# Designing a minibinder for an Imm1 family immunity protein

The target is an Imm1 family immunity protein, or possibly one domain of it, from an unclassified Kitasatospora. The site combines exposed strands with the loops around them, and the binder is a helical protein of 71 residues.

Target sequence: MEADMPVEGIKSNYKVIPVAGDAKSIQARYRKGHGKNPVVITSLDEVDAFIDDLLDGESDYNTLAEVYSQDREVTALGFPDHQLMVCASKSLGLGLVSYMDANGNFTSLGSPETRTKPTYHFVWNTTQFADHSEIPIPLLRQAVKEFLISGGRQPTCLEWQPETFGA

Starting binder: MNQEEVAAAMMRPPNLKEELIALIEGVAENIEELKRKGKPASEKDLRFIGLMLMRRTKQYLDTQARREAEQ

The two are predicted to dock like this:
Amino acid sequence: MEADMPVEGIKSNYKVIPVAGDAKSIQARYRKGHGKNPVVITSLDEVDAFIDDLLDGESDYNTLAEVYSQDREVTALGFPDHQLMVCASKSLGLGLVSYMDANGNFTSLGSPETRTKPTYHFVWNTTQFADHSEIPIPLLRQAVKEFLISGGRQPTCLEWQPETFGA
Amino acid sequence: MNQEEVAAAMMRPPNLKEELIALIEGVAENIEELKRKGKPASEKDLRFIGLMLMRRTKQYLDTQARREAEQ
Repeated sequence: MEADMPVEGIKSNYKVIPVAGDAKSIQARYRKGHGKNPVVITSLDEVDAFIDDLLDGESDYNTLAEVYSQDREVTALGFPDHQLMVCASKSLGLGLVSYMDANGNFTSLGSPETRTKPTYHFVWNTTQFADHSEIPIPLLRQAVKEFLISGGRQPTCLEWQPETFGA
Repeated sequence: MNQEEVAAAMMRPPNLKEELIALIEGVAENIEELKRKGKPASEKDLRFIGLMLMRRTKQYLDTQARREAEQ
């Protein structure tokens, strides 16, 4: 299967990484070097391994992953048409997801007891999210598994709130 | 700084300012190329790129605010 090539002259650092057969796949970027060599995930077990690895990154400020489904088309502008951010905190036992496409930017809606303005880090770059957006790790795993299987659609196993960008 | 902070500083992330500038330049160049080819970008694609620009800009601001709080 030939991968679609970007239009000549289009600037983008996004590339689909070929996978065998008809497998659904996602790519995740959450550590130094992943921009050039993202982690490719093709099974439910690999989703769990990815979440475990993200949880292990807390002391290195690697708690946020940028995730793209490779089963969605690249836009005419050479970028993916969506992004999922996946965040996990080992110390809190919580995480969150943020899903964005042309229809909007959404963040998980968790229990009202969870903190306000939670922050997560992609190699020291900080992102703040909507109040009370954190969910239990088991639900986080379920959401990412659904994202993989669905070919990159917004997960339905959790509740969502719109992200206002806080500005 | 303790040893963990030194190690983390040595693994400093890519320059977000450069990434934001490259994104804007790339979008502008791609829009011009598509226009020359008679294939203007769809409203849907433009809406998503706008959202991504907002997301990247907020990430830059959040990162600067954190660095200032750490000084």

At the start, binder helix 3 runs across the target's strands, past M100 and T127, while helix 2 meets the target loop spanning T75 to F79. Every structure and effect here comes from a computer prediction, with nothing measured in the lab. Each design mutates the parent sequence, meaning the best binder so far, and is compared with it.

## Helix 2 and the target's L77 loop

L34W+K44I alters a leucine touching target A76 and L77 and a lysine resting against target A102. The pair is predicted to diminish binding sharply. W34 keeps the same partners, I44 only grazes A102, and binder N30 loses its hydrogen bonds to the target. The bulky tryptophan may nudge helix 2 out of place, though either mutation could be responsible.

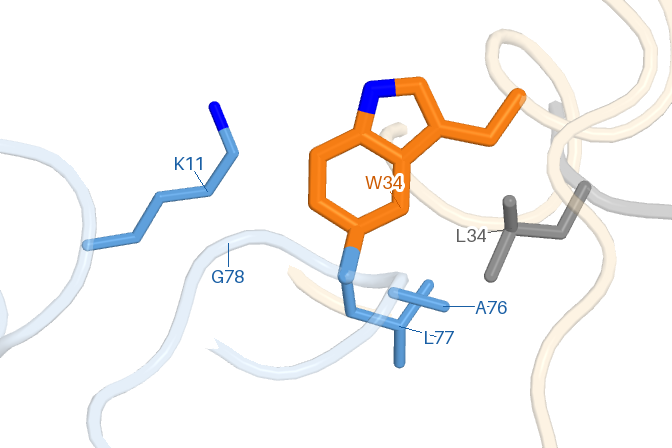
L34W near target K11, A76 and L77, with the old side chain gray, the new one orange and target residues blue. These views use one predicted model apiece and draw its polar contacts as dashes; the text goes by what most predictions agree on, which may be fewer bonds.

In A8R+N30R, the alanine has no lasting target partner, while the asparagine touches target I10 and L77 and hydrogen bonds to the backbone of K11 and L77. Predicted binding holds steady. R8 stays free and R30 retains only the L77 contact, suggesting that those hydrogen bonds are dispensable.

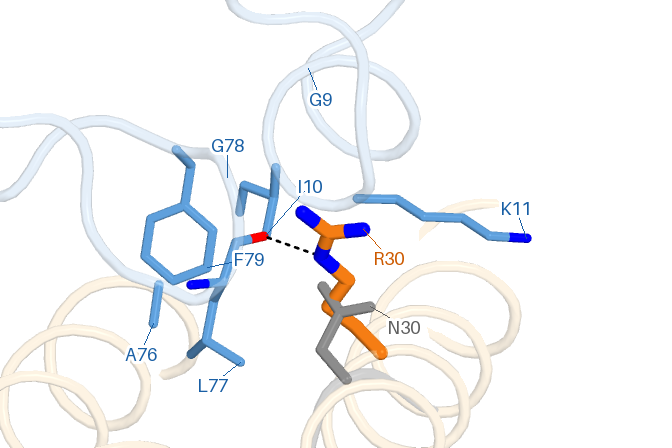
N30R with target I10, K11, L77 and F79.

## Helix 1 and the strand-facing side of helix 3

M10R+Q59M replaces a methionine off the interface and a glutamine that hydrogen bonds to target T127. Binding is expected to stay much the same. R10 finds no partner, while M59 lies against target F122, N125 and T127. Its nonpolar contact, or a new hydrogen bond from binder D62 to T127, may offset the lost bond.

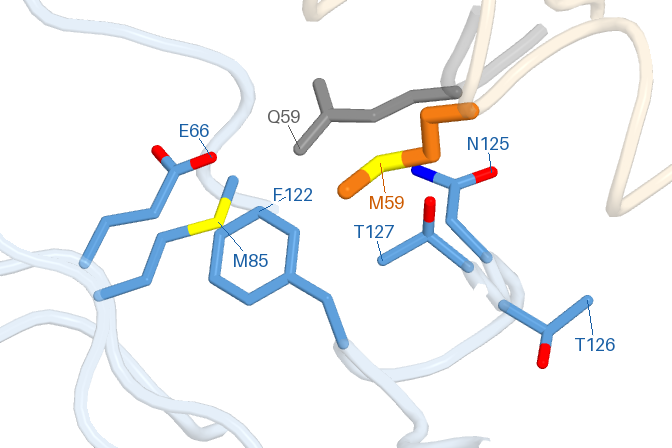
Q59M among target F122, N125 and T127.

A8M lengthens a helix 1 side chain that does not engage the target. Predicted binding is essentially unchanged. The methionine also finds nothing to settle against, so its added hydrophobic surface presumably goes unused.

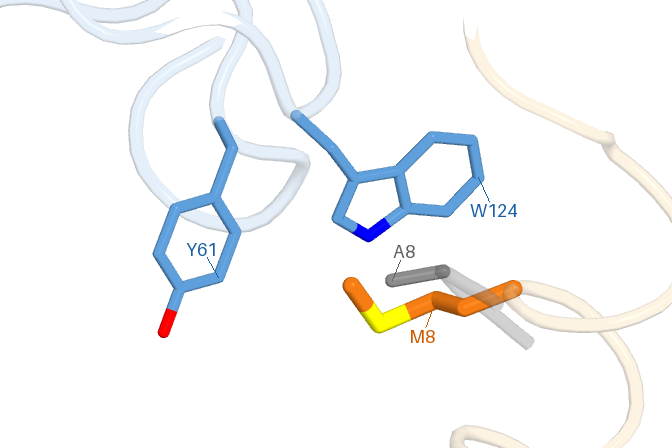
A8M with target Y61 and W124.

P13Q+R56F changes a loop proline lying against target W124 and an arginine that forms a salt bridge with target E66. This design is predicted to diminish binding. Q13 keeps the W124 contact and adds a hydrogen bond to its backbone, but F56 has no stable partner. Losing the charge pair is a plausible cause, although removing proline could also loosen the binder's loop.

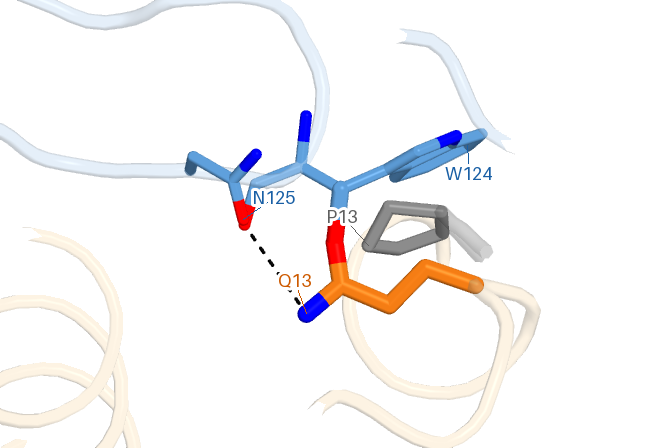
P13Q beside target W124 and N125, with the old binder overlaid on the new pose.

F48Y adds a hydroxyl to a ring that contacts target D81, H82 and M100 through A102. The effect on modelled binding is negligible. Y48 keeps these neighbors and hydrogen bonds to the H82 backbone. Such a bond may do little more than repay the cost of stripping water from the hydroxyl.

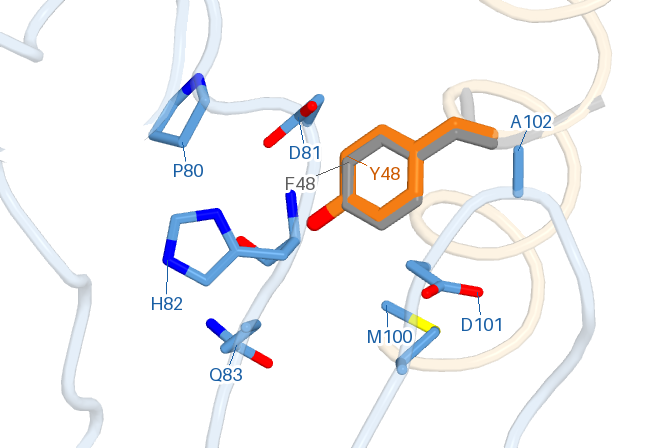
F48Y among target D81, H82, M100 and A102.

R55T+T63S shortens two side chains. The arginine hydrogen bonds to target Q83, S98 and N105 and touches M85 and M100, while the original threonine bonds to the backbone of target T126. Predicted binding stays level. T55 keeps only the N105 bond, and S63 preserves the T126 bond. The contacts do not explain why losing so much of the arginine's network costs so little.

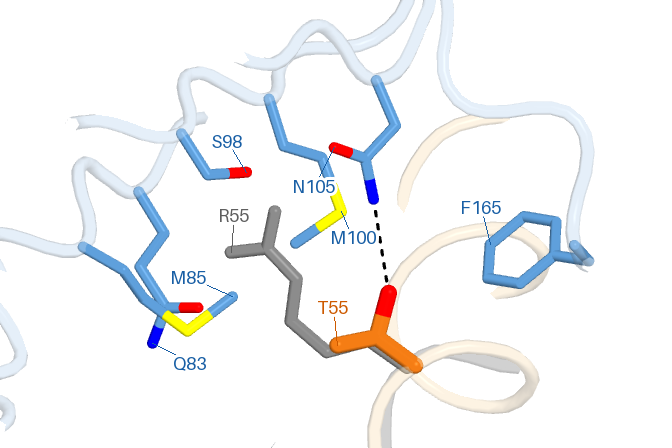
R55T with target Q83, M85, S98, M100 and N105.

## The ends of helix 3 and the flank of helix 2

T63Y puts an aromatic ring in place of the threonine bonded to the backbone of target T126. It is predicted to diminish binding. Y63 loses that bond and merely brushes target W124. Since serine keeps the bond, this position seems to need a hydroxyl close to the helix, and tyrosine holds its own too far out.

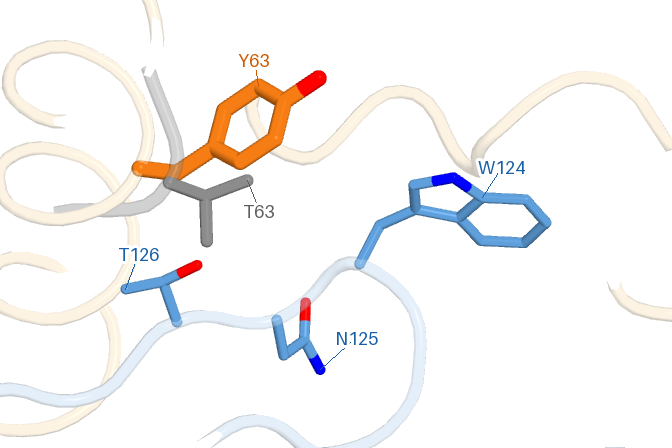
T63Y near target W124, N125 and T126.

D45Y replaces an aspartate touching target T75, near the start of helix 3. The mutation is predicted to diminish binding. Y45 reaches both T75 and L77 of the target, while binder A41 loses its contact with L77. The ring may crowd this loop, and an extra contact need not mean a better fit.

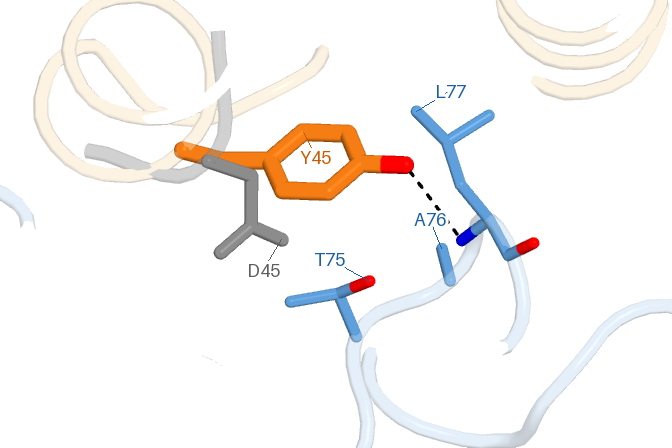
D45Y beside target T75, A76 and L77.

E33K reverses the charge of a residue that only skims target E8. Computed binding hardly moves. K33 forms no lasting contact, probably because an exposed, flexible lysine is as well satisfied by water as by a nearby acid.

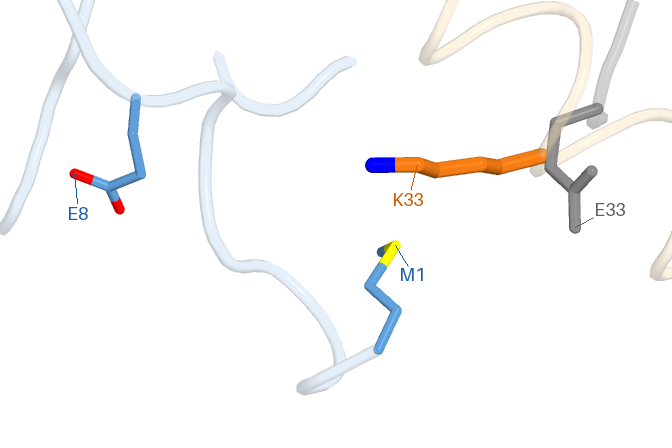
E33K with target M1 and E8.

L34M+D62Y changes the leucine against target A76 and L77, along with an aspartate that touches target T126 and Q128 and hydrogen bonds to the Q128 backbone. Together they are predicted to diminish binding. The binder repositions, M34 disengages, and Y62 touches Q128 without the hydrogen bond. Both sites lose contacts, so the cost cannot be assigned to either.

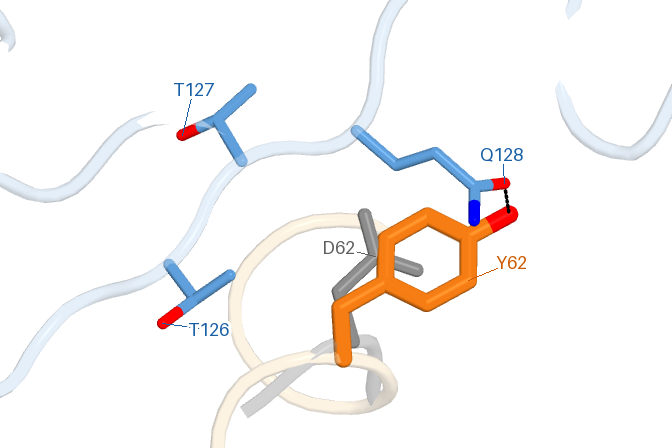
D62Y near target T126, T127 and Q128.

M10E puts an acid in place of a helix 1 methionine that has no regular contact with the target. Predicted binding is unaffected. E10 also stays clear, which may be why this parent tolerates either charge there.

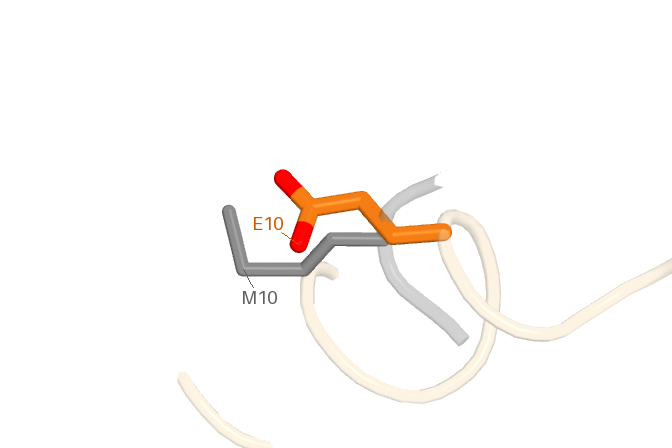
M10E, with the old binder overlaid on the new pose and no target residue near enough to draw.

E29D shortens the glutamate that forms a salt bridge with target K11. Binding is predicted to remain about the same. D29 scarcely reaches the lysine, so this peripheral bridge appears to contribute little.

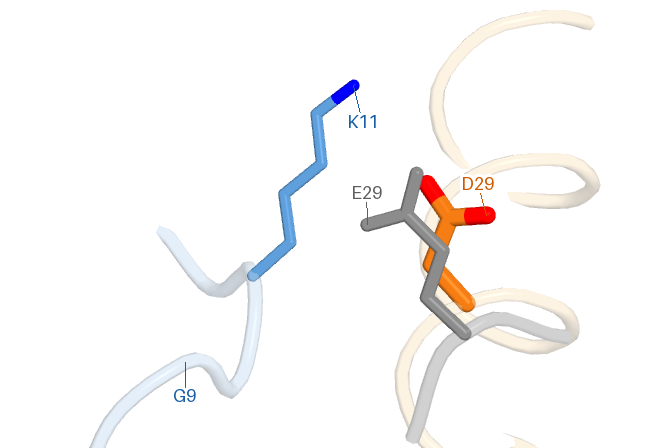
E29D with target G9 and K11.

E29D+D62P combines that shortening next to target K11 with replacement of the aspartate bonded to the backbone of target Q128. The combination is predicted to diminish binding greatly. Neither new residue holds onto the target, and binder K58 and T63 also lose their bonds to its backbone. Because E29D alone is neutral, D62P is the likely cause. Proline lacks the backbone NH that a helix needs and probably distorts this stretch.

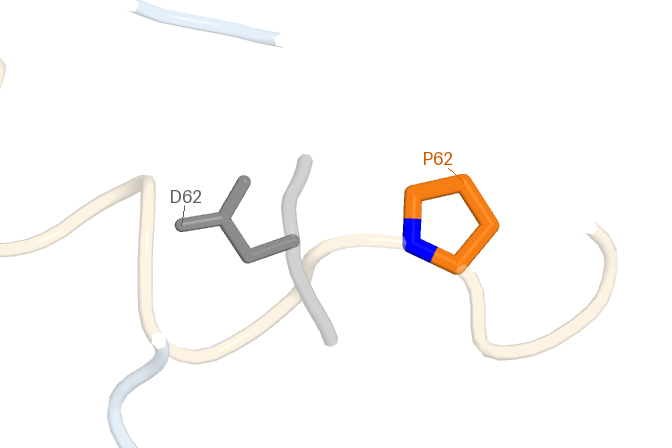
D62P, with the old binder superimposed on the new pose and no target residue within drawing range.

## The binder's loops and the middle of helix 3

The parent sequence is still the starting binder. A41V enlarges a loop alanine that sits against target L77, and it is predicted to boost binding. V41 itself makes only faint contact with L77, but the distant binder residue P14 now touches target V123 and forms a backbone hydrogen bond to target N125. The branched side chain may act indirectly by adjusting how the binder sits. A41V is carried into the parent sequence.

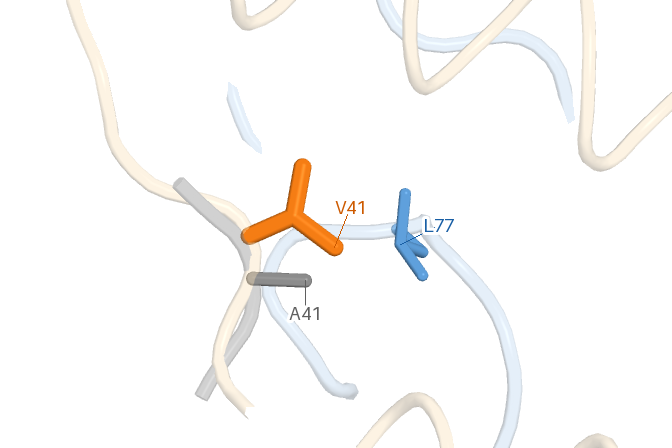
A41V beside target L77.

N15Q+F48I changes an unengaged loop asparagine and the phenylalanine lying across target P80 to H82 and M100 to A102. This design is predicted to boost binding greatly. Q15 hydrogen bonds to target W124 and N125, and I48 contacts target T75, D81 and A102. The binder settles into a new orientation, in which Q3 and A7 of helix 1 meet the target loop from A76 to G78. Glutamine's longer reach and isoleucine's smaller bulk may both permit this, but their shares cannot be separated. Both join the parent sequence.

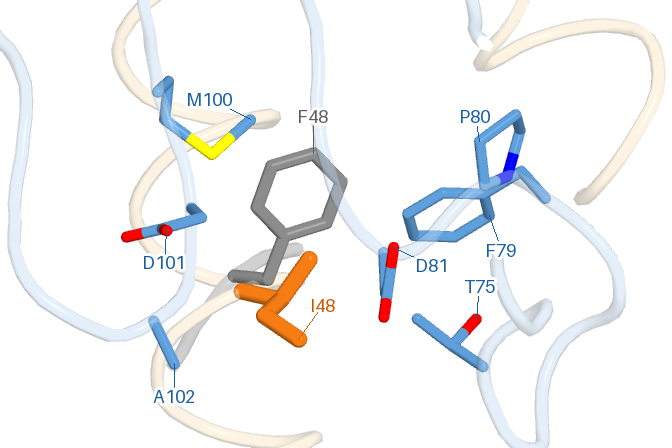
F48I among target T75, D81, M100 and A102.

K58Y replaces a lysine that hydrogen bonds to the backbone of target Q128 and leans on target F165. Predicted binding shows no clear change, so the lysine stays. Y58 loses the bond but keeps the F165 contact, and new contacts from binder I48, M54 and R55 may compensate.

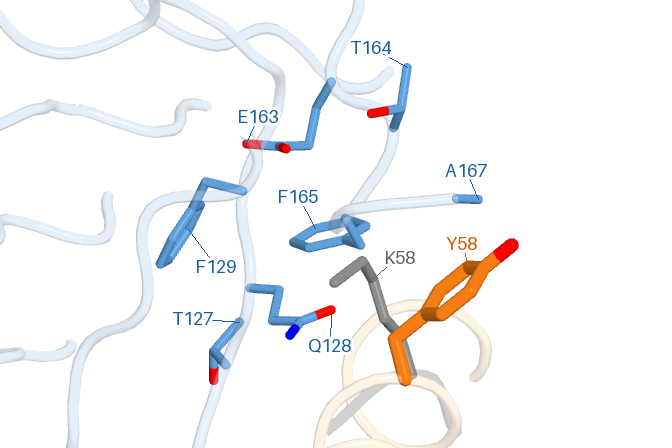
K58Y near target Q128, E163 and F165.

## The complex as a whole

The best design is N15Q+A41V+F48I, which is predicted to bind far better than the starting binder.

Final binder: MNQEEVAAAMMRPPQLKEELIALIEGVAENIEELKRKGKPVSEKDLRIIGLMLMRRTKQYLDTQARREAEQ

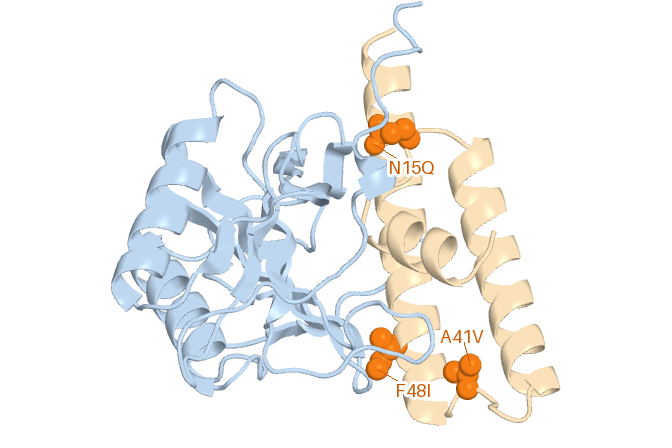
The final complex, with the target pale blue, the binder pale orange and the side chains from N15Q+A41V+F48I as orange spheres.

The predictions favor an intact helix 3 with a nonpolar middle, where binder L51 and M52 cover target M100 and binder I49 meets target L77 and F79. Helix 1 adds contact through binder M10 and M11 around target F79. These roles rest on the final model alone. The mutations support valine at binder position 41 and, as a pair, glutamine at 15 to reach target W124 and N125 with a compact, branched isoleucine at 48.

Farther along helix 3, the predictions favor short polar side chains that bond to the target's backbone: aspartate at 62 and threonine or serine at 63. Binder R56 opposite target E66 and binder L34 also seem worth keeping, though each is changed only alongside another mutation. Binder positions 29, 30, 33, 55, 58 and 59 tolerate the substitutions tried, even when polar contacts disappear. The changes to avoid, on these predictions, are proline within helix 3 and bulky rings in place of the small polar residues at 45 and 63, and possibly 62.